# Designing a minibinder for a bacterial DUF4160 protein

How can a small helical protein grip a surface where charged and polar side chains are interspersed with greasy ones? This site on a bacterial DUF4160 domain-containing protein poses that problem across strand, helix and loop. Burying its hydrocarbon is favorable, but polar groups stripped of water need new partners.

Target sequence: MPTLFRAGPYRFFCYAGDRDEPPHVHVERDDNEIKFWLKPIRLQKNKGFNTIEINRIQKLVEENQRQLLEAWNDFFDIGDT

Starting binder, 88 residues: PLTLEEIEARKKQNNKTYDENMAIISAAVKQALALDAAAGGGQGPSAEARAIADEAQAKNMRIGDDNERLLKQQQQLKKQQKKKQQHQ

Here is the predicted structure of the unmutated complex.
Amino acid sequence: MPTLFRAGPYRFFCYAGDRDEPPHVHVERDDNEIKFWLKPIRLQKNKGFNTIEINRIQKLVEENQRQLLEAWNDFFDIGDT
Amino acid sequence: PLTLEEIEARKKQNNKTYDENMAIISAAVKQALALDAAAGGGQGPSAEARAIADEAQAKNMRIGDDNERLLKQQQQLKKQQKKKQQHQ
């Protein structure tokens, strides 16, 4: 599971098998994991994060959307940059 | 069954509702954190602020589920449309 980005206690990553899905990011801390789509940024799935943490993580995704999209495209070799 | 046009309209309405719910969440969290900081920190949001934010977040989780179903339906309809064009 390649790391796309780190911010504080959060690791932003993707699964290698996700190429055919719309661009998205997974974020983990400890045993918690959350999934956000990137175009547009929408919460898809949450395991264990509370609402305050979800809101903070969504803001981090919004602030870094361009970098995350570039990392997604680079990892899957997508020439849409 | 939904058409491609109906799927797109529903996704557009879902995006609008999601943004409205995010505004509710952000306002509740922002106010709760400001009050906590003014009180010296470490208390977290009040039960009322948490309930407001939690309800709006639950609605957005349901929107996420609906959008996933719509994506799958859209992909299936595009496959059917492509198959019919190949047989004509």

All structures and effects on binding here are a model's presumably reasonable estimates, not measurements. Each variant carries one substitution in the binder and is compared with the parent sequence, the best design up to that point.

## Tyr18→Gln

Tyr18, in the binder's first helix, rests against the target's Arg42 and Leu43 and hydrogen-bonds to Gln58 and the Leu43 backbone. Can glutamine take its place?

Prediction: The variant comes out behind, and the model cannot place it confidently. Glutamine can form hydrogen bonds, but probably lacks the ring's reach and packing surface.

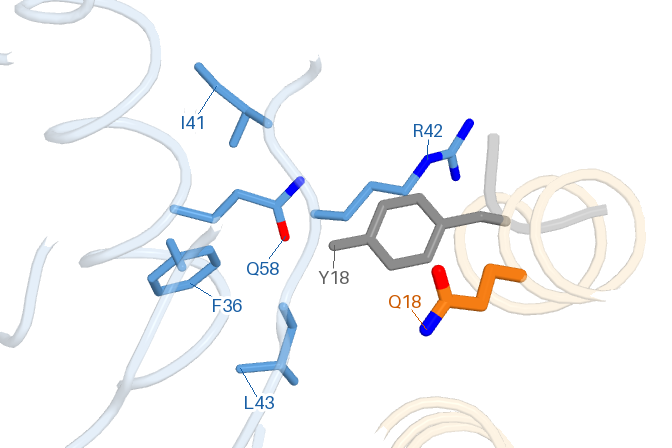
Tyr18→Gln near the target's Arg42, Leu43 and Gln58, with the old side chain gray, the new one orange and target residues blue. Here and below, any dashes link polar atoms that lie close in one sampled model; a bond that most other predictions lack is treated as absent in the text.

## Gln57→Glu

Gln57, in the binder's second helix, lies against the target's Leu43 and Ile54. What happens when its amide becomes an acid?

Prediction: Binding is expected to diminish sharply, and no reliable arrangement emerges. The shape hardly changes, so the likely cost is burying a negative charge against hydrocarbon.

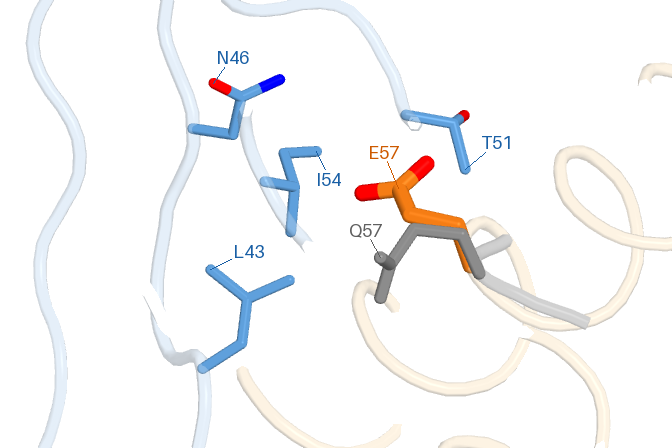
Gln57→Glu with the target's Leu43, Asn46, Thr51 and Ile54.

## Tyr18→Trp

How does tryptophan compare with the binder's Tyr18, which touches the target's Arg42, Leu43 and Gln58?

Prediction: The two come out about level, so tyrosine stays. Tryptophan packs against Arg42 and Gln58 without either hydrogen bond. Given the glutamine result, aromatic bulk seems to matter more than those bonds.

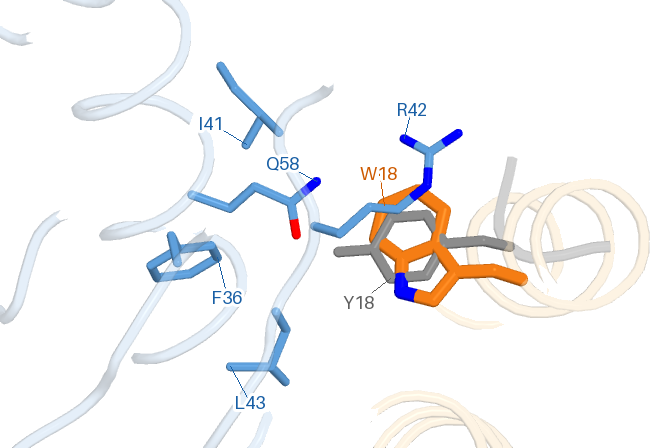
Tyr18→Trp beside the target's Arg42, Leu43 and Gln58.

## Gly64→Ala

Gly64, in the binder's second helix, only grazes the target's Leu43 and Gln44. What does adding a methyl group do?

Prediction: It boosts computed binding, and Ala64 joins the parent sequence. The methyl settles against Gln44, probably filling a small gap. Alanine also favors a helix more than glycine does.

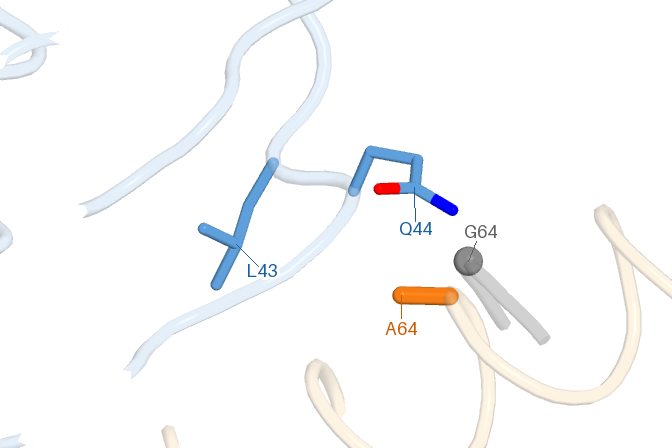
Gly64→Ala next to the target's Leu43 and Gln44.

## Ala53→Ser

The binder's Ala53, also in the second helix, brushes the target's Thr51. Does a hydroxyl make a difference?

Prediction: The variant is roughly even with its parent, which is retained. Serine remains at the fringe of Thr51 and gains no hydrogen bond to the target.

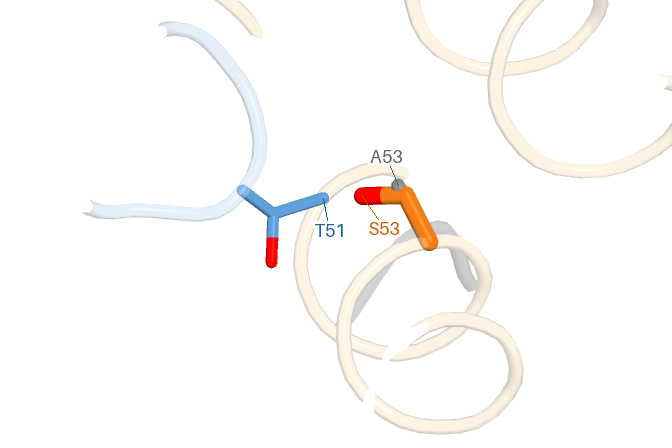
Ala53→Ser near the target's Thr51.

## Asp19→Glu

Asp19, in the binder's first helix, forms a salt bridge with the target's Arg42. What if the acid is one carbon longer?

Prediction: Expected binding is essentially unchanged, and aspartate stays. Glutamate keeps the bridge and adds packing against Arg42, whose flexible side chain can presumably accommodate either length.

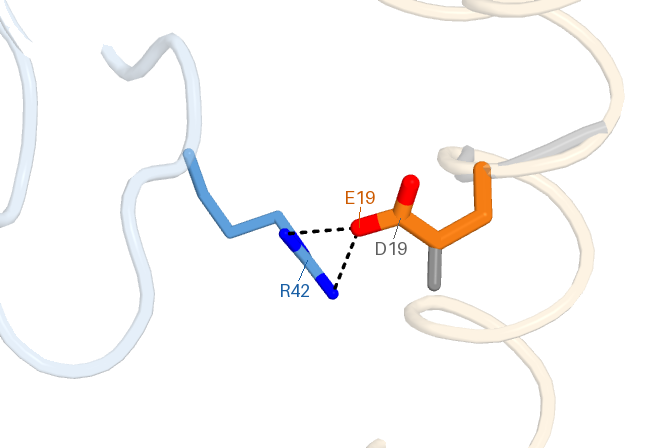
Asp19→Glu with the target's Arg42.

## Ala64→His

The binder's Ala64 sits against the target's Gln44. How does histidine fare there?

Prediction: It falls far behind, with no dependable model of the complex. The ring probably needs more room than this spot against the target's strand offers.

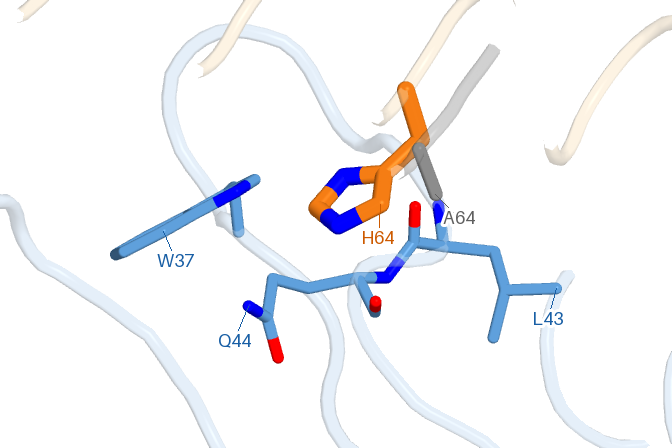
Ala64→His among the target's Trp37, Leu43 and Gln44.

## Ala64→Leu

What about replacing the binder's Ala64, still against the target's Gln44, with flexible, nonpolar leucine?

Prediction: This substitution greatly diminishes modelled binding and leaves the binder's placement uncertain. Two chemically different large residues fare alike, which points to size as the limit. Alanine remains.

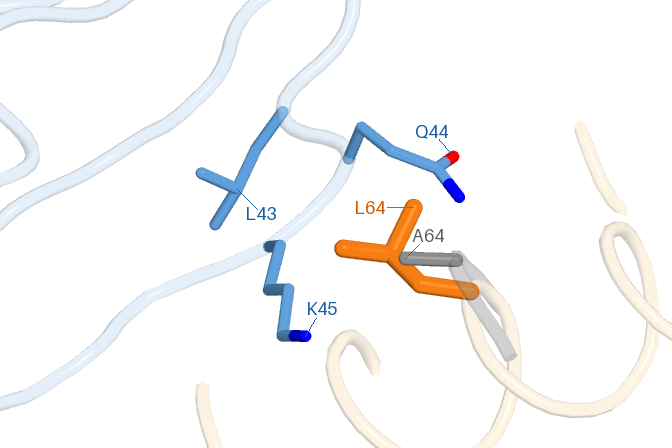
Ala64→Leu beside the target's Leu43, Gln44 and Lys45.

## Ser26→Asn

Ser26, in the binder's first helix, hydrogen-bonds to Asn55 on a target helix. What changes with an amide in place of the hydroxyl?

Prediction: The variant comes out ahead and becomes the parent sequence. Asn26 keeps the bond to Asn55, and the binder's Val29 picks up packing on the target's Ile52. Meanwhile, the binder's Tyr18 loses its Leu43 packing and Gln58 bond, and its Ile25 leaves Asn55. The amide may pair more comfortably with Asn55, but these mixed changes do not clearly explain the gain.

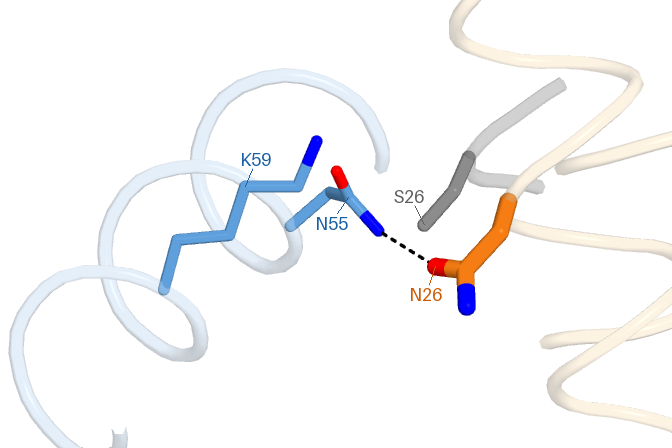
Ser26→Asn with the target's Asn55 and Lys59.

## Glu68→Lys

Glu68, in the binder's second helix, hydrogen-bonds to the target's Gln44. Does reversing the charge matter?

Prediction: The outcome is about the same, and glutamate is kept. Lysine makes only glancing contact with Gln44, suggesting that the lost bond contributes little.

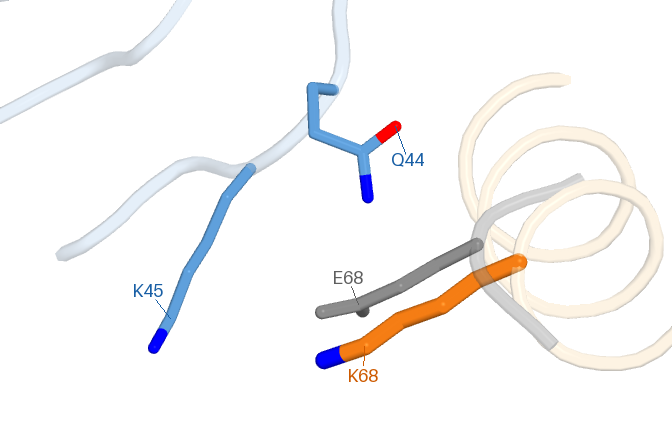
Glu68→Lys near the target's Gln44 and Lys45.

## Ala27→Pro

Ala27 lies in the binder's first helix and has no lasting contact with the target. What does proline do here?

Prediction: It boosts expected binding, and Pro27 is carried forward. Proline also makes no steady contact, but the binder's Tyr18 regains its Leu43 packing and Gln58 bond, and Asn15 recovers a hydrogen bond to the target's Arg42. The binder's Pro45 loses contact with the target's Ile52. Proline usually disrupts helices, so a bend may reposition this one, though that is only an inference.

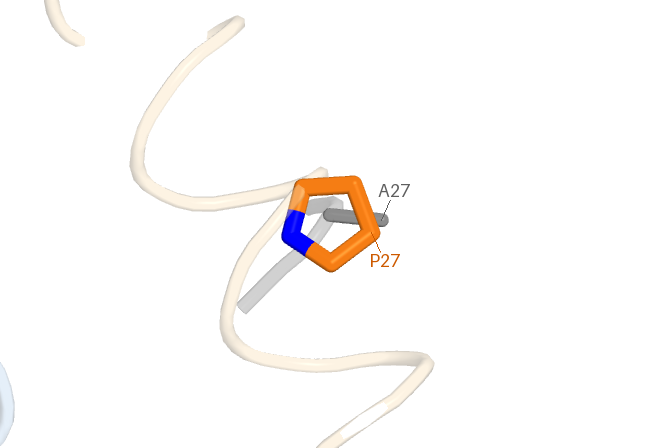
Ala27→Pro, with no target residue close enough to be drawn.

## Met61→Gly

Met61, in the binder's second helix, spreads across the target's Leu43, Lys45 and Asn46. What follows from removing its side chain?

Prediction: The variant comes out about level, so methionine stays. Glycine just skims Leu43, while the binder's Ala64 now packs against that residue. This may compensate, though the contacts do not fully explain the tolerance.

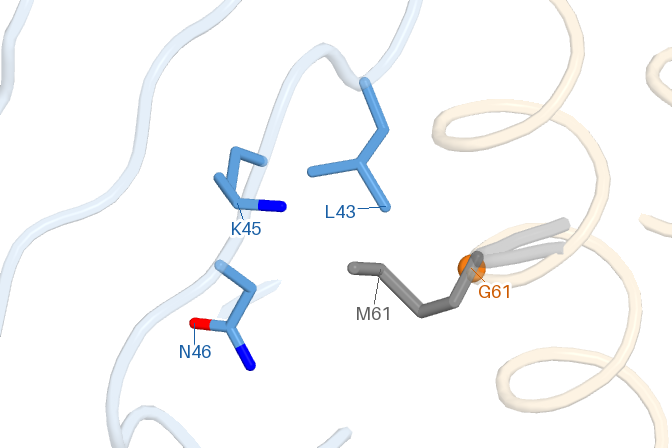
Met61→Gly with the target's Leu43, Lys45 and Asn46.

## Gly42→Gln

The binder's Gly42 is in a loop and makes no persistent target contact. Does glutamine change anything?

Prediction: Computed binding holds steady, and the parent is unchanged. Glutamine finds no regular partner on the target either, presumably because it is too distant.

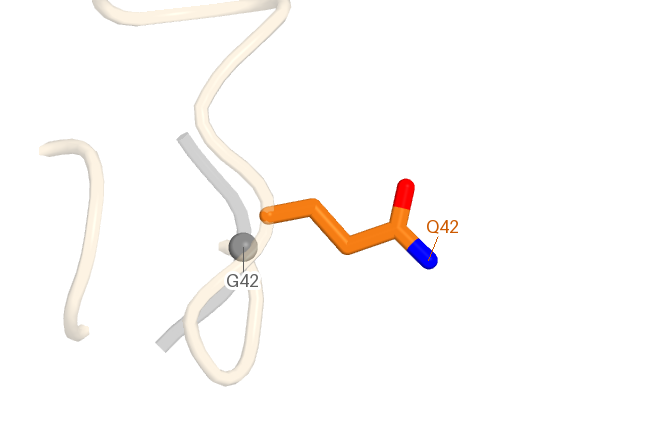
Gly42→Gln, with no target residue near enough to show.

## Asn15→Asp

Asn15, in the binder's first helix, hydrogen-bonds to the target's Arg42. How does a negative charge there compare?

Prediction: The two are roughly tied, and asparagine remains. Aspartate forms a salt bridge with Arg42, but the binder's Asp19 already supplies one, so a second may add little.

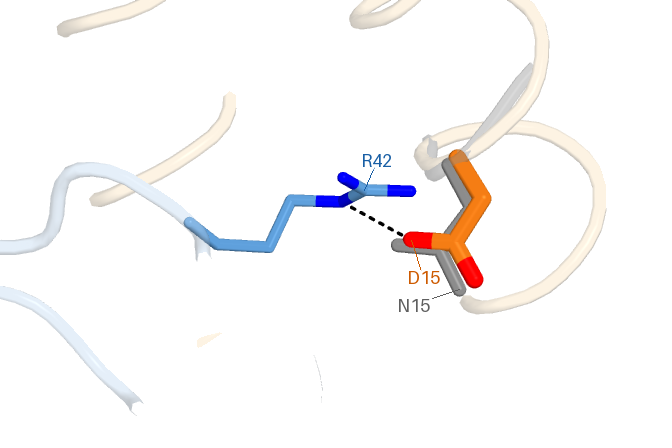
Asn15→Asp beside the target's Arg42.

## Met61→Phe

Can an aromatic ring stand in for the binder's Met61 against the target's Leu43, Lys45 and Asn46?

Prediction: It comes out about even and is not adopted. Phenylalanine covers Leu43, Asn46 and Ile54, while the binder's Gln57 loses its Ile54 contact. Packing seems to be redistributed without net benefit.

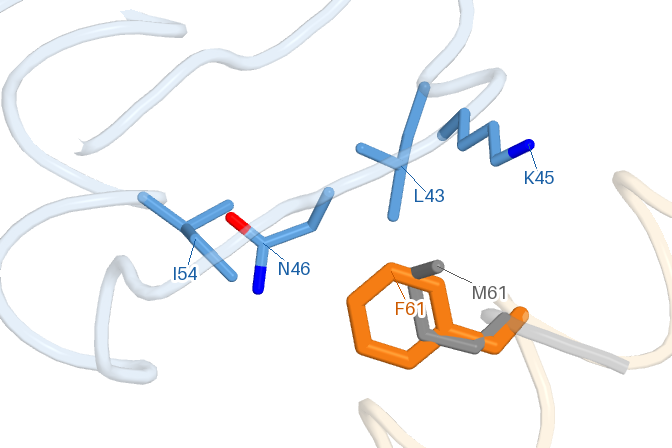
Met61→Phe among the target's Leu43, Lys45, Asn46 and Ile54.

## Asp19→Tyr

What happens if tyrosine replaces the binder's Asp19, the salt-bridge partner of the target's Arg42?

Prediction: Modelled binding is much the same, so aspartate stays. Tyrosine trades the bridge for a hydrogen bond to the backbone of the target's Ile41. The binder's Ala64 gains packing on Leu43, and its Met61 leaves Lys45. Position 19 apparently does not require a charge.

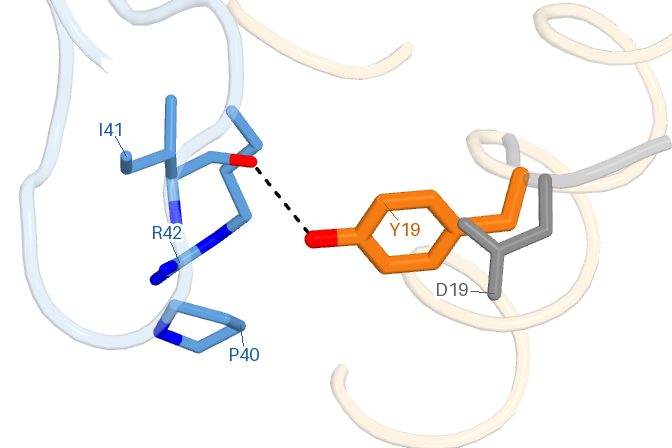
Asp19→Tyr with the target's Pro40, Ile41 and Arg42.

## Ser26→Asn/Ala27→Pro/Gly64→Ala

The best design combines these three substitutions. It comes out far ahead of the starting binder in the prediction, with a confidently modelled interface.

Final binder: PLTLEEIEARKKQNNKTYDENMAIINPAVKQALALDAAAGGGQGPSAEARAIADEAQAKNMRIADDNERLLKQQQQLKKQQKKKQQHQ

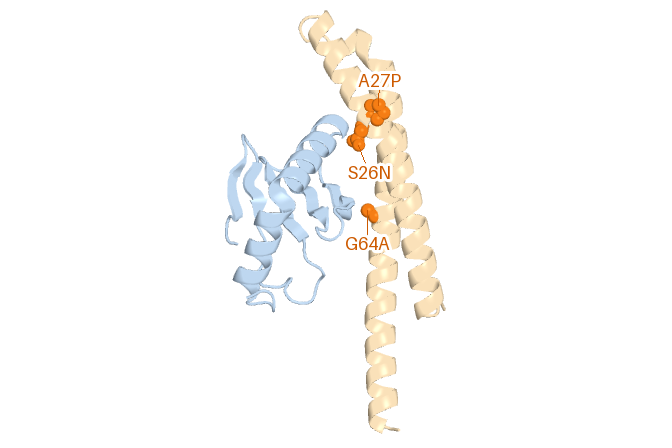
The final complex, with the target pale blue, the binder pale orange and side chains that differ from the start as orange spheres.

## What does this target want from a binder?

The predictions favor two helices spanning the target's Arg42–Asn46 strand and Thr51–Gln58 helix. Three binder positions appear most sensitive: an aromatic ring at 18 against Arg42 and Gln58, neutral glutamine at 57 against Thr51 and Ile54, and a small alanine at 64 against Gln44. Asparagine at 26, bonded to the target's Asn55, is also favored, as is proline at 27, whose benefit seems indirect and may be specific to this design.

Binder positions 15, 19, 61 and 68 touch the target but tolerate the substitutions tried, as do the peripheral 53 and the distant 42. The changes to avoid, according to the model, are trading the ring at 18 for glutamine and, above all, placing a negative charge at 57 or a bulky side chain at 64.